The target is a type I restriction modification DNA specificity domain-containing protein from Mitsuokella sp. AF21-1AC, possibly just one domain of it: MFPTKEEKVPKIRLKGFTGDWTQEKLINICDYVDYRGKTPSKTTSGIFLVTAKNIKDGYIDYKASQEYISEKDYDKVMHRGMPKIGDVLITTEAPCGNVAQVNKENVALAQRIIKYRGHDHVMDNTYLKYYFLSPEFQNILYAKSSGGTVQGIKGSILHQQEVRFPRYEEQKKIGQYFDRLDTQTSHT

The starting design is a 63-residue minibinder: MDYVEFVIKRIRKKVKYGGKDFEFIVHILAKILKKKSKEEVEKLMNEVLDEFIDELEGVKEEE

Backbone model:
């Protein structure tokens, strides 16, 4: 199920924002890291290794899997790019299409995860997370994952996918509202 | 009608939306609210949800 071909503005929008939404490939608006490679040696303690099992419906469940790597291996395992708080994570298989955001420093990411980081003042990470969770994007993932073509090629296919978005300030407001609605942590 | 549908209906009535197309905001809001109990949604109405709904508008029907 796709939006209409000529829709350039959503029919429901936050007040005070105008102008067409942009449609661009992920590769043009984000840095990404695919951690596929040799499986790191796991330890009983050390740096927490976020696996696909930990990535749920918009958040990281640290109790779903409790695997670690040694501190000495961290730089080697994460040599393609260190996770930062706010980075958007998406699983490529088993399960495919689960999304979360990094919310702790000094975590490692496993092979079935791709990390996206929006370019500064172009793509807000929280907006991107919710876009990835949307039926529009999820339907695209479902269509492209049938037949098992997504795993090794999925990174190359995934970052060629287009995202629709407003200007940066509007993205931030959308993301902020959704985060506030999605959690009750505002009054810890 | 469940309380998620009630909220969505309120939004559509406010913005005079009769569309069939891209409803990103509504789809994500519905997804978020479906994860919550009735009590949690009522708490959100008092904190942020009413504010959010008041900030929404329909694009074509305003002019």

The site is a largely helical surface where the target's Y130, Y131, Y177, F178 and L181 offer hydrophobic packing, bordered by charged D57, R180 and D182. The binder meets it mainly with its second and third helices. All structures and binding outcomes here come from computation, and none has been measured. Each trial edits the incumbent, the best design so far.

What does E47M do in the binder's third helix? It is predicted to be neutral. Neither glutamate nor methionine keeps steady contact with the target, and the starting design stays.

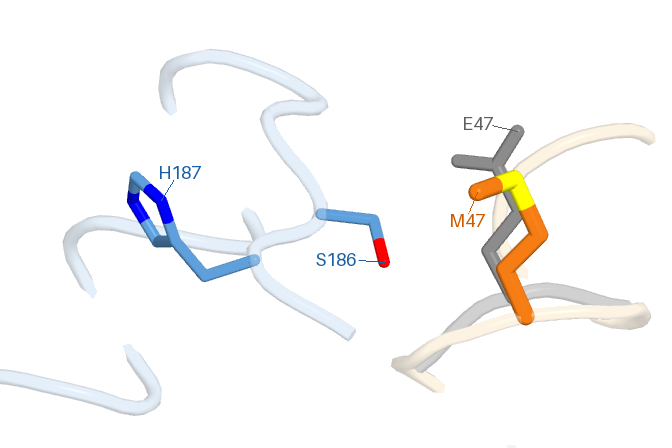
E47M near target S186 and H187, with the old side chain gray, the new one orange and target residues blue. Each close-up shows one of several predicted models, with close polar atoms joined by dashes; only those that persist from model to model count as bonds in the text.

How do K35R, E55M and V59A fare together? Predicted binding is about unchanged. R35 adds a salt bridge to target D57 while keeping one to D182. M55 packs on target I174 and Y177 but loses a backbone hydrogen bond to K15, and A59 lets go of target K11 and R13. The pose shifts, and gains may offset losses.

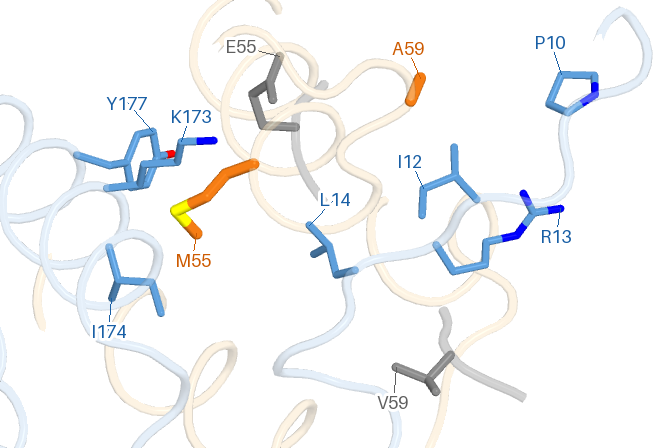
E55M and V59A with target R13, I174 and Y177.

What comes of R10K, I28V and K60F? The variant ranks better and becomes the incumbent. In the second helix, the smaller V28 still packs on target Y130, S134 and F178 but releases L133, whose backbone now accepts a hydrogen bond from binder K31. Positions 10 and 60 have no steady contact before or after, and no edit can be credited alone.

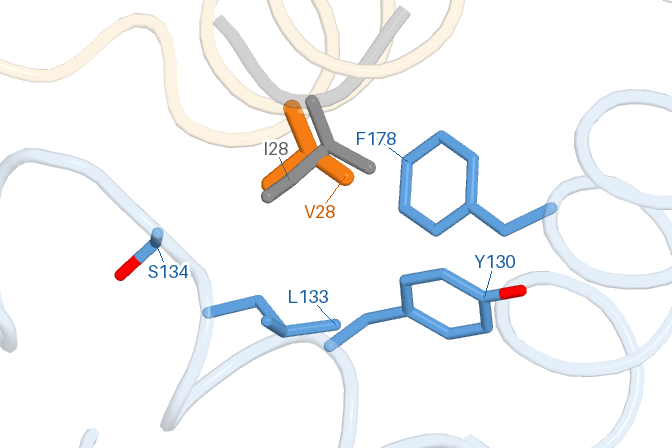
I28V with target Y130, L133, S134 and F178.

What happens with L44Q, E51L and D54N in the third helix? They are strongly disfavored by the calculation, which finds no reliable pose. Binder L44 had packed on target L181, E51 had hydrogen-bonded to Y177 and paired with R180, and D54 had no steady partner. Glutamine suits a greasy contact poorly and leucine cannot make those polar bonds, so either might contribute.

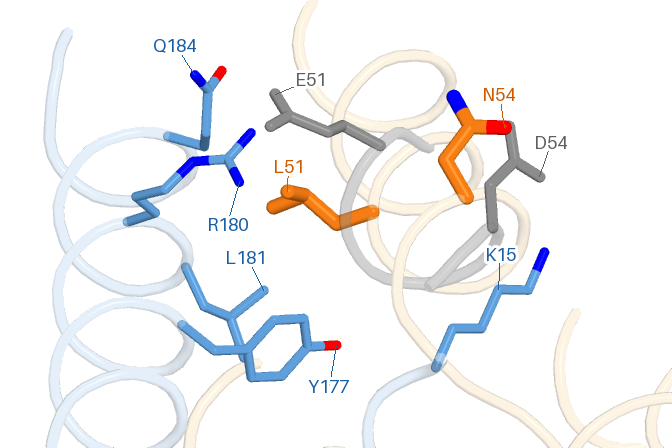
E51L and D54N with target K15, Y177 and R180.

Does K31Y change the ranking? Hardly: it is predicted to be neutral and is not kept. In the second helix, lysine had a salt bridge to target D57 and a hydrogen bond to the L133 backbone. In a shifted pose, tyrosine hydrogen-bonds to D57 and packs on both, apparently an even trade.

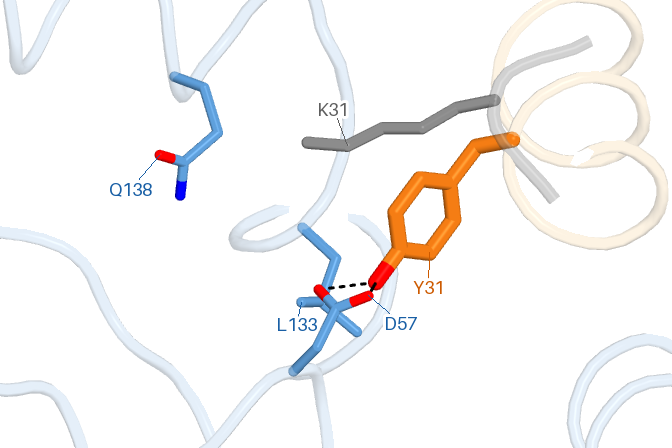
K31Y with target D57, L133 and Q138.

What about V59M, late in the third helix? It is expected to enhance affinity greatly and is carried forward. Valine had packed on target R13. The pose shifts, and methionine lies against target E170, K173 and I174, with a backbone hydrogen bond to F17, while binder F60 reaches target W21. This lone edit earns the credit, probably because a long, flexible, nonpolar side chain can reach a patch that valine did not.

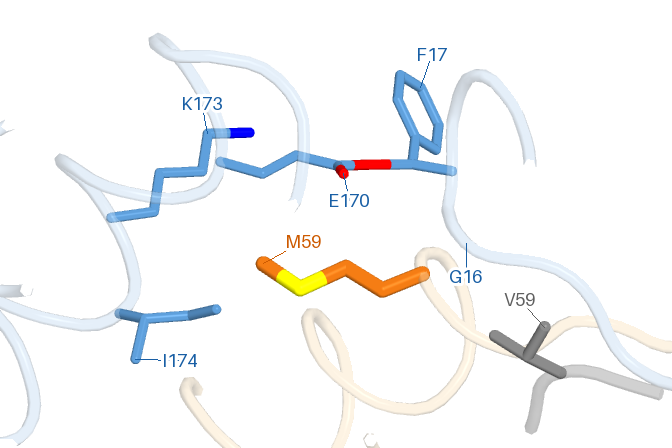
V59M with target F17, E170, K173 and I174, the two designs superimposed.

Where do F24H, E40N, E51F and E63W lead? The variant ranks far worse, with no dependable pose. Binder F24 had nestled among target W21, Y127, Y131 and S134, an aromatic setting that may suit polar histidine less. F51 cannot reproduce glutamate's bonds to target Y177 and R180, while binder E40 and E63 had only grazed the target. The blame cannot be divided.

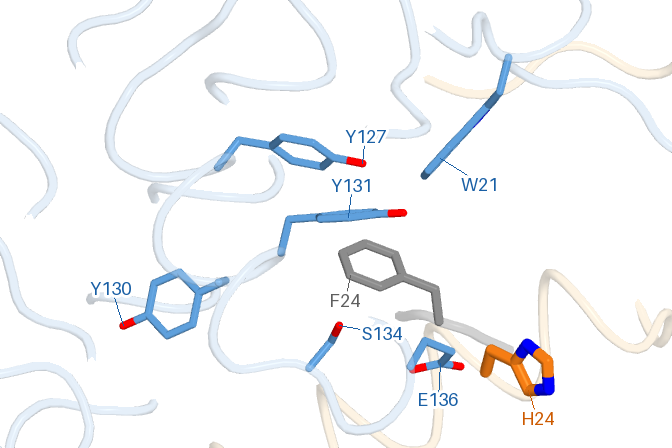
F24H superimposed on the incumbent's pose, with target W21, Y127 and Y131.

How does the design respond to H27I, V28M, K35R and E51D? Predicted binding is essentially unchanged, so the incumbent stays. I27 keeps target P135 but loses E136, M28 adds packing on L133, and R35 preserves both salt bridges. The shorter D51 still touches target Y177 but loses its hydrogen bond and the R180 salt bridge, so those bonds appear dispensable in this combination.

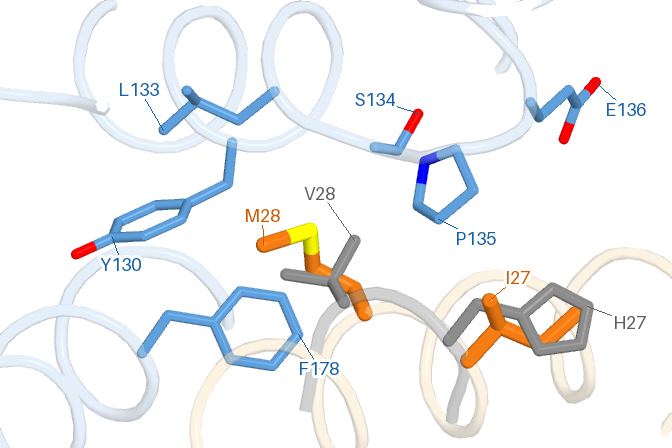
V28M and H27I with target Y130, L133, P135 and F178.

What is the effect of K16M, K20F, E23D and E51D? They are predicted to be highly deleterious, and the complex cannot be placed with confidence. Binder K16 had no steady contact, K20 lay against target R164 despite their like charges, and E23 brushed target E136. E51D was just tolerated in other company, which points tentatively to the other edits, but the contacts give no clear cause.

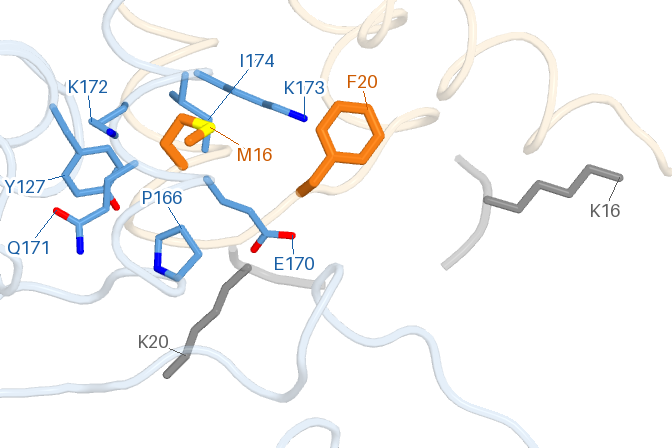
K20F and K16M superimposed on the incumbent's pose, with target Y127, P166 and E170.

And K16E, E55D and E62R? This variant ranks about level and is set aside. D55 gives up packing and a salt bridge with target K173 but gains a hydrogen bond to Y177. R62, in the binder's tail, finds a salt bridge with target D20, and position 16 remains without steady contact. The exchanges may cancel.

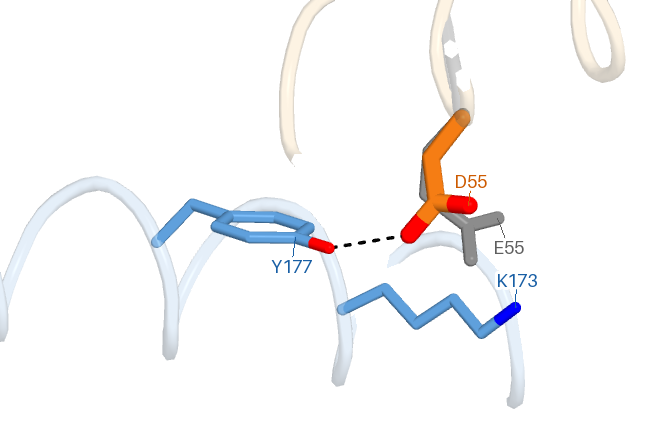
E55D with target K173 and Y177.

What follows from F24Y, I25L, H27Y and K35R, all in the second helix? Predicted binding is sharply reduced. Y24 keeps its aromatic neighbors and hydrogen-bonds to target Y127, but loses S134. L25 retains target W21, I174 and F178, Y27 loses E136, and R35 keeps its salt bridges and adds a bond to the D57 backbone. Such modest changes do not explain the drop. Since K35R and the loss of E136 were tolerated before, an awkward fit at 24 or 25 is one possibility.

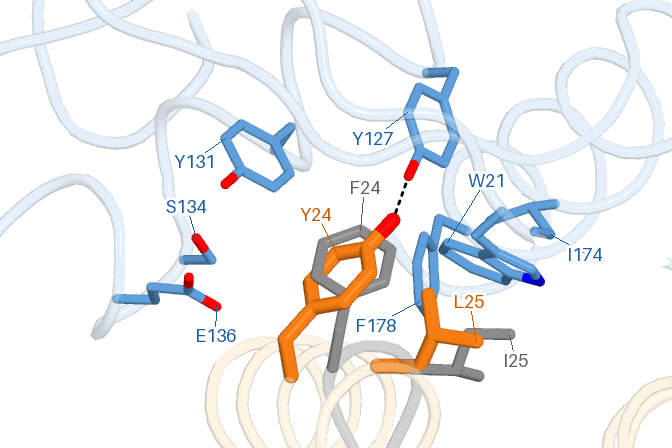
F24Y and I25L with target W21, Y127, Y131 and F178.

How are G18E, S37T, E57K and E61H judged? They are favored by the calculation, and all four pass into the new incumbent. None of the new residues, whether in loops (18, 37) or the third helix (57, 61), steadily contacts the target, and only E61 had skimmed it before. Binder L29 gains target F178, and binder F52 trades target L181 for I174. The benefit may be indirect, but its source is unclear.

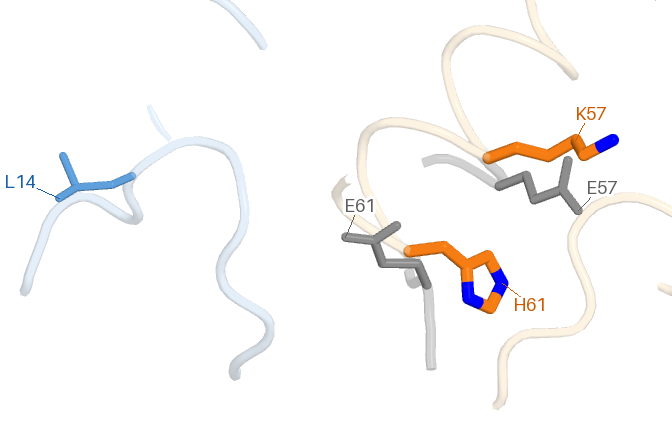
E61H and E57K with target L14.

Does I11L, in the first helix, matter? Predicted binding barely moves, and the edit is dropped. Neither isomer has a steady target contact, though packing elsewhere rearranges a little.

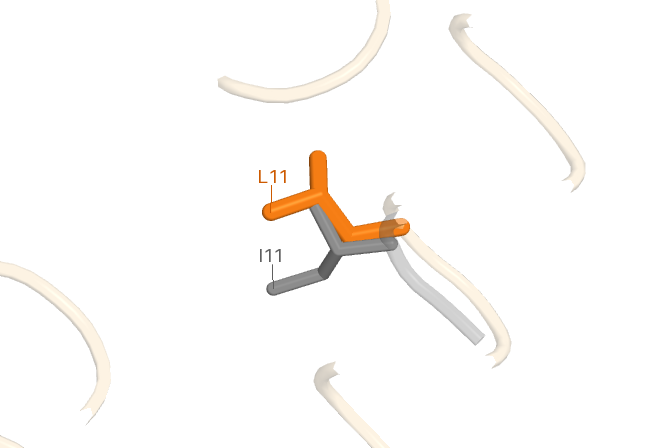
I11L, with no target residue close enough to draw.

What do E23M, K35Y and V48S bring? Together they are expected to reduce affinity greatly, and no trustworthy pose emerges. Binder E23 was marginal, but K35 had bridged target D57 and D182, and V48 had packed on target Y177, R180 and L181. Losing the positive charge, or putting a small polar serine against that surface, could each be costly.

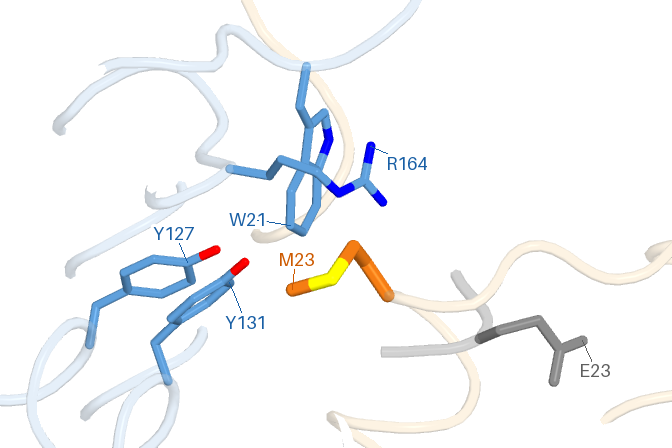
E23M superimposed on the incumbent's pose, with target W21, Y127 and R164.

What of F52N in the third helix? It ranks far worse, leaving no credible pose. The phenylalanine had packed on target I174, Y177 and F178. As the sole edit, it suggests that a small polar amide cannot replace a large hydrophobic ring here.

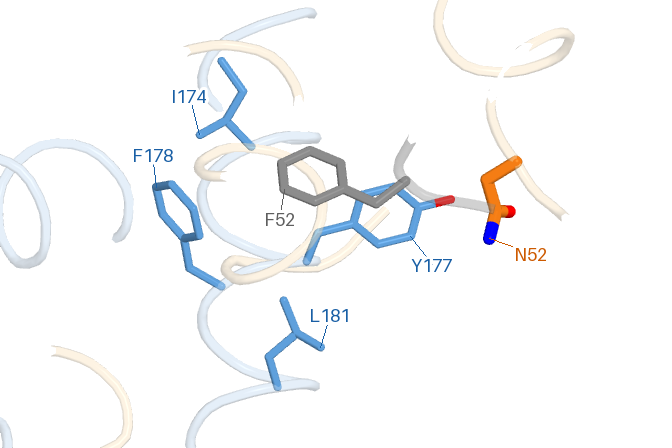
F52N superimposed on the incumbent's pose, with target I174, Y177 and F178.

What happens when H27G removes a side chain from the second helix? The edit is predicted to be neutral and is not adopted. Histidine had packed on target P135 and E136 and hydrogen-bonded to the latter, whereas glycine scarcely reaches P135. Those contacts seem to add little.

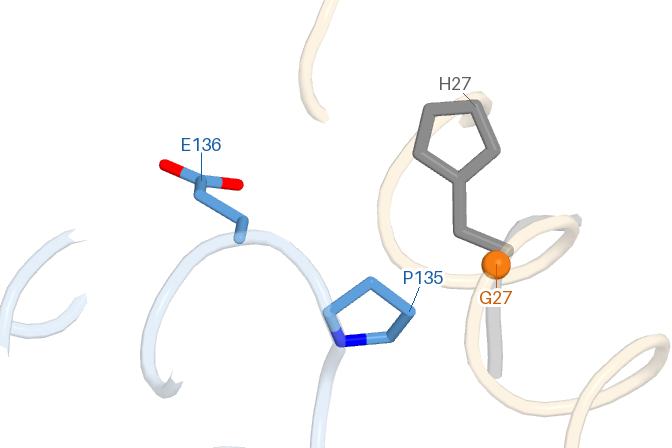
H27G with target P135 and E136.

How do K31V, K35R and E55Y compare? They rank about the same, and the incumbent stands. V31 swaps a hydrogen bond to the target L133 backbone for packing on P135. R35 holds target D57 and D182, adding packing and a backbone bond at D57. Y55 keeps packing on target K173 and Y177 without the salt bridge, again suggesting that its charge is optional.

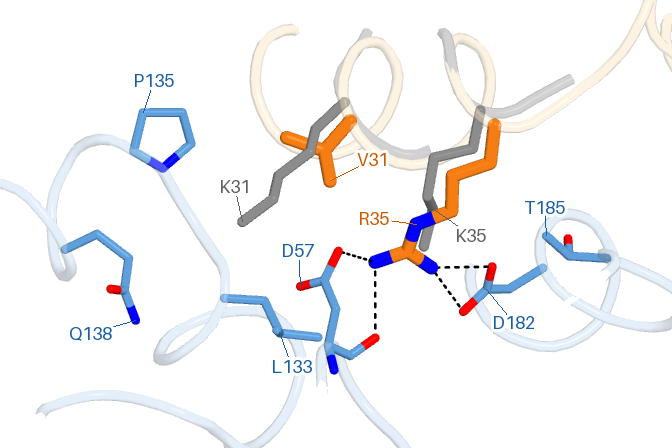
K35R and K31V with target D57, L133, P135 and D182.

The best design ranks far better than the start and has a confidently predicted interface. It carries R10K, G18E, I28V, S37T, E57K, V59M, K60F and E61H: MDYVEFVIKKIRKKVKYEGKDFEFIVHVLAKILKKKTKEEVEKLMNEVLDEFIDELKGMFHEE

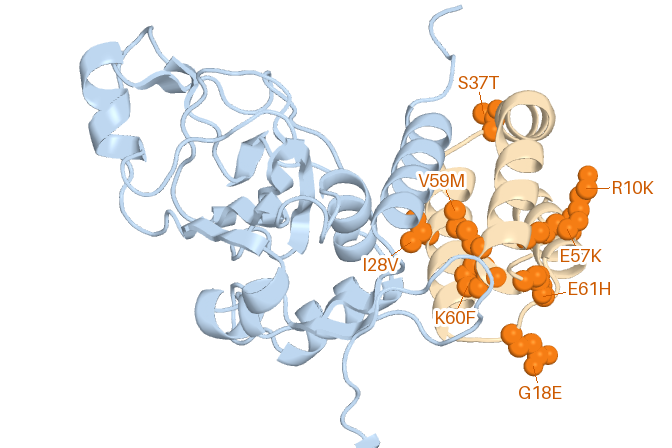
The final complex, target pale blue and binder pale orange, with side chains that differ from the start as orange spheres.

The predictions favor a binder that covers the target's aromatic surface with hydrophobic side chains. The clearest cases are binder F52 on target I174, Y177 and F178, and M59 reaching E170, K173 and I174. Binder F24 and I25 at target W21, V28 and I32 at Y130 and F178, and L44, V48 and L49 at L181 complete the modelled packing, though none was tested alone. At the border, the predictions favor lysine or arginine at binder 35, between target D57 and D182. Binder 51 tolerated aspartate in one combination, while nonpolar replacements appeared only in poorly ranked variants. Binder positions 27, 31 and 55 accept varied chemistry, and edits at 11 and 47 made no evident difference. The calculation argues most directly against a small polar residue at 52 and, from grouped edits only, against added polarity at 24, 44 or 48 or losing the charge at 35.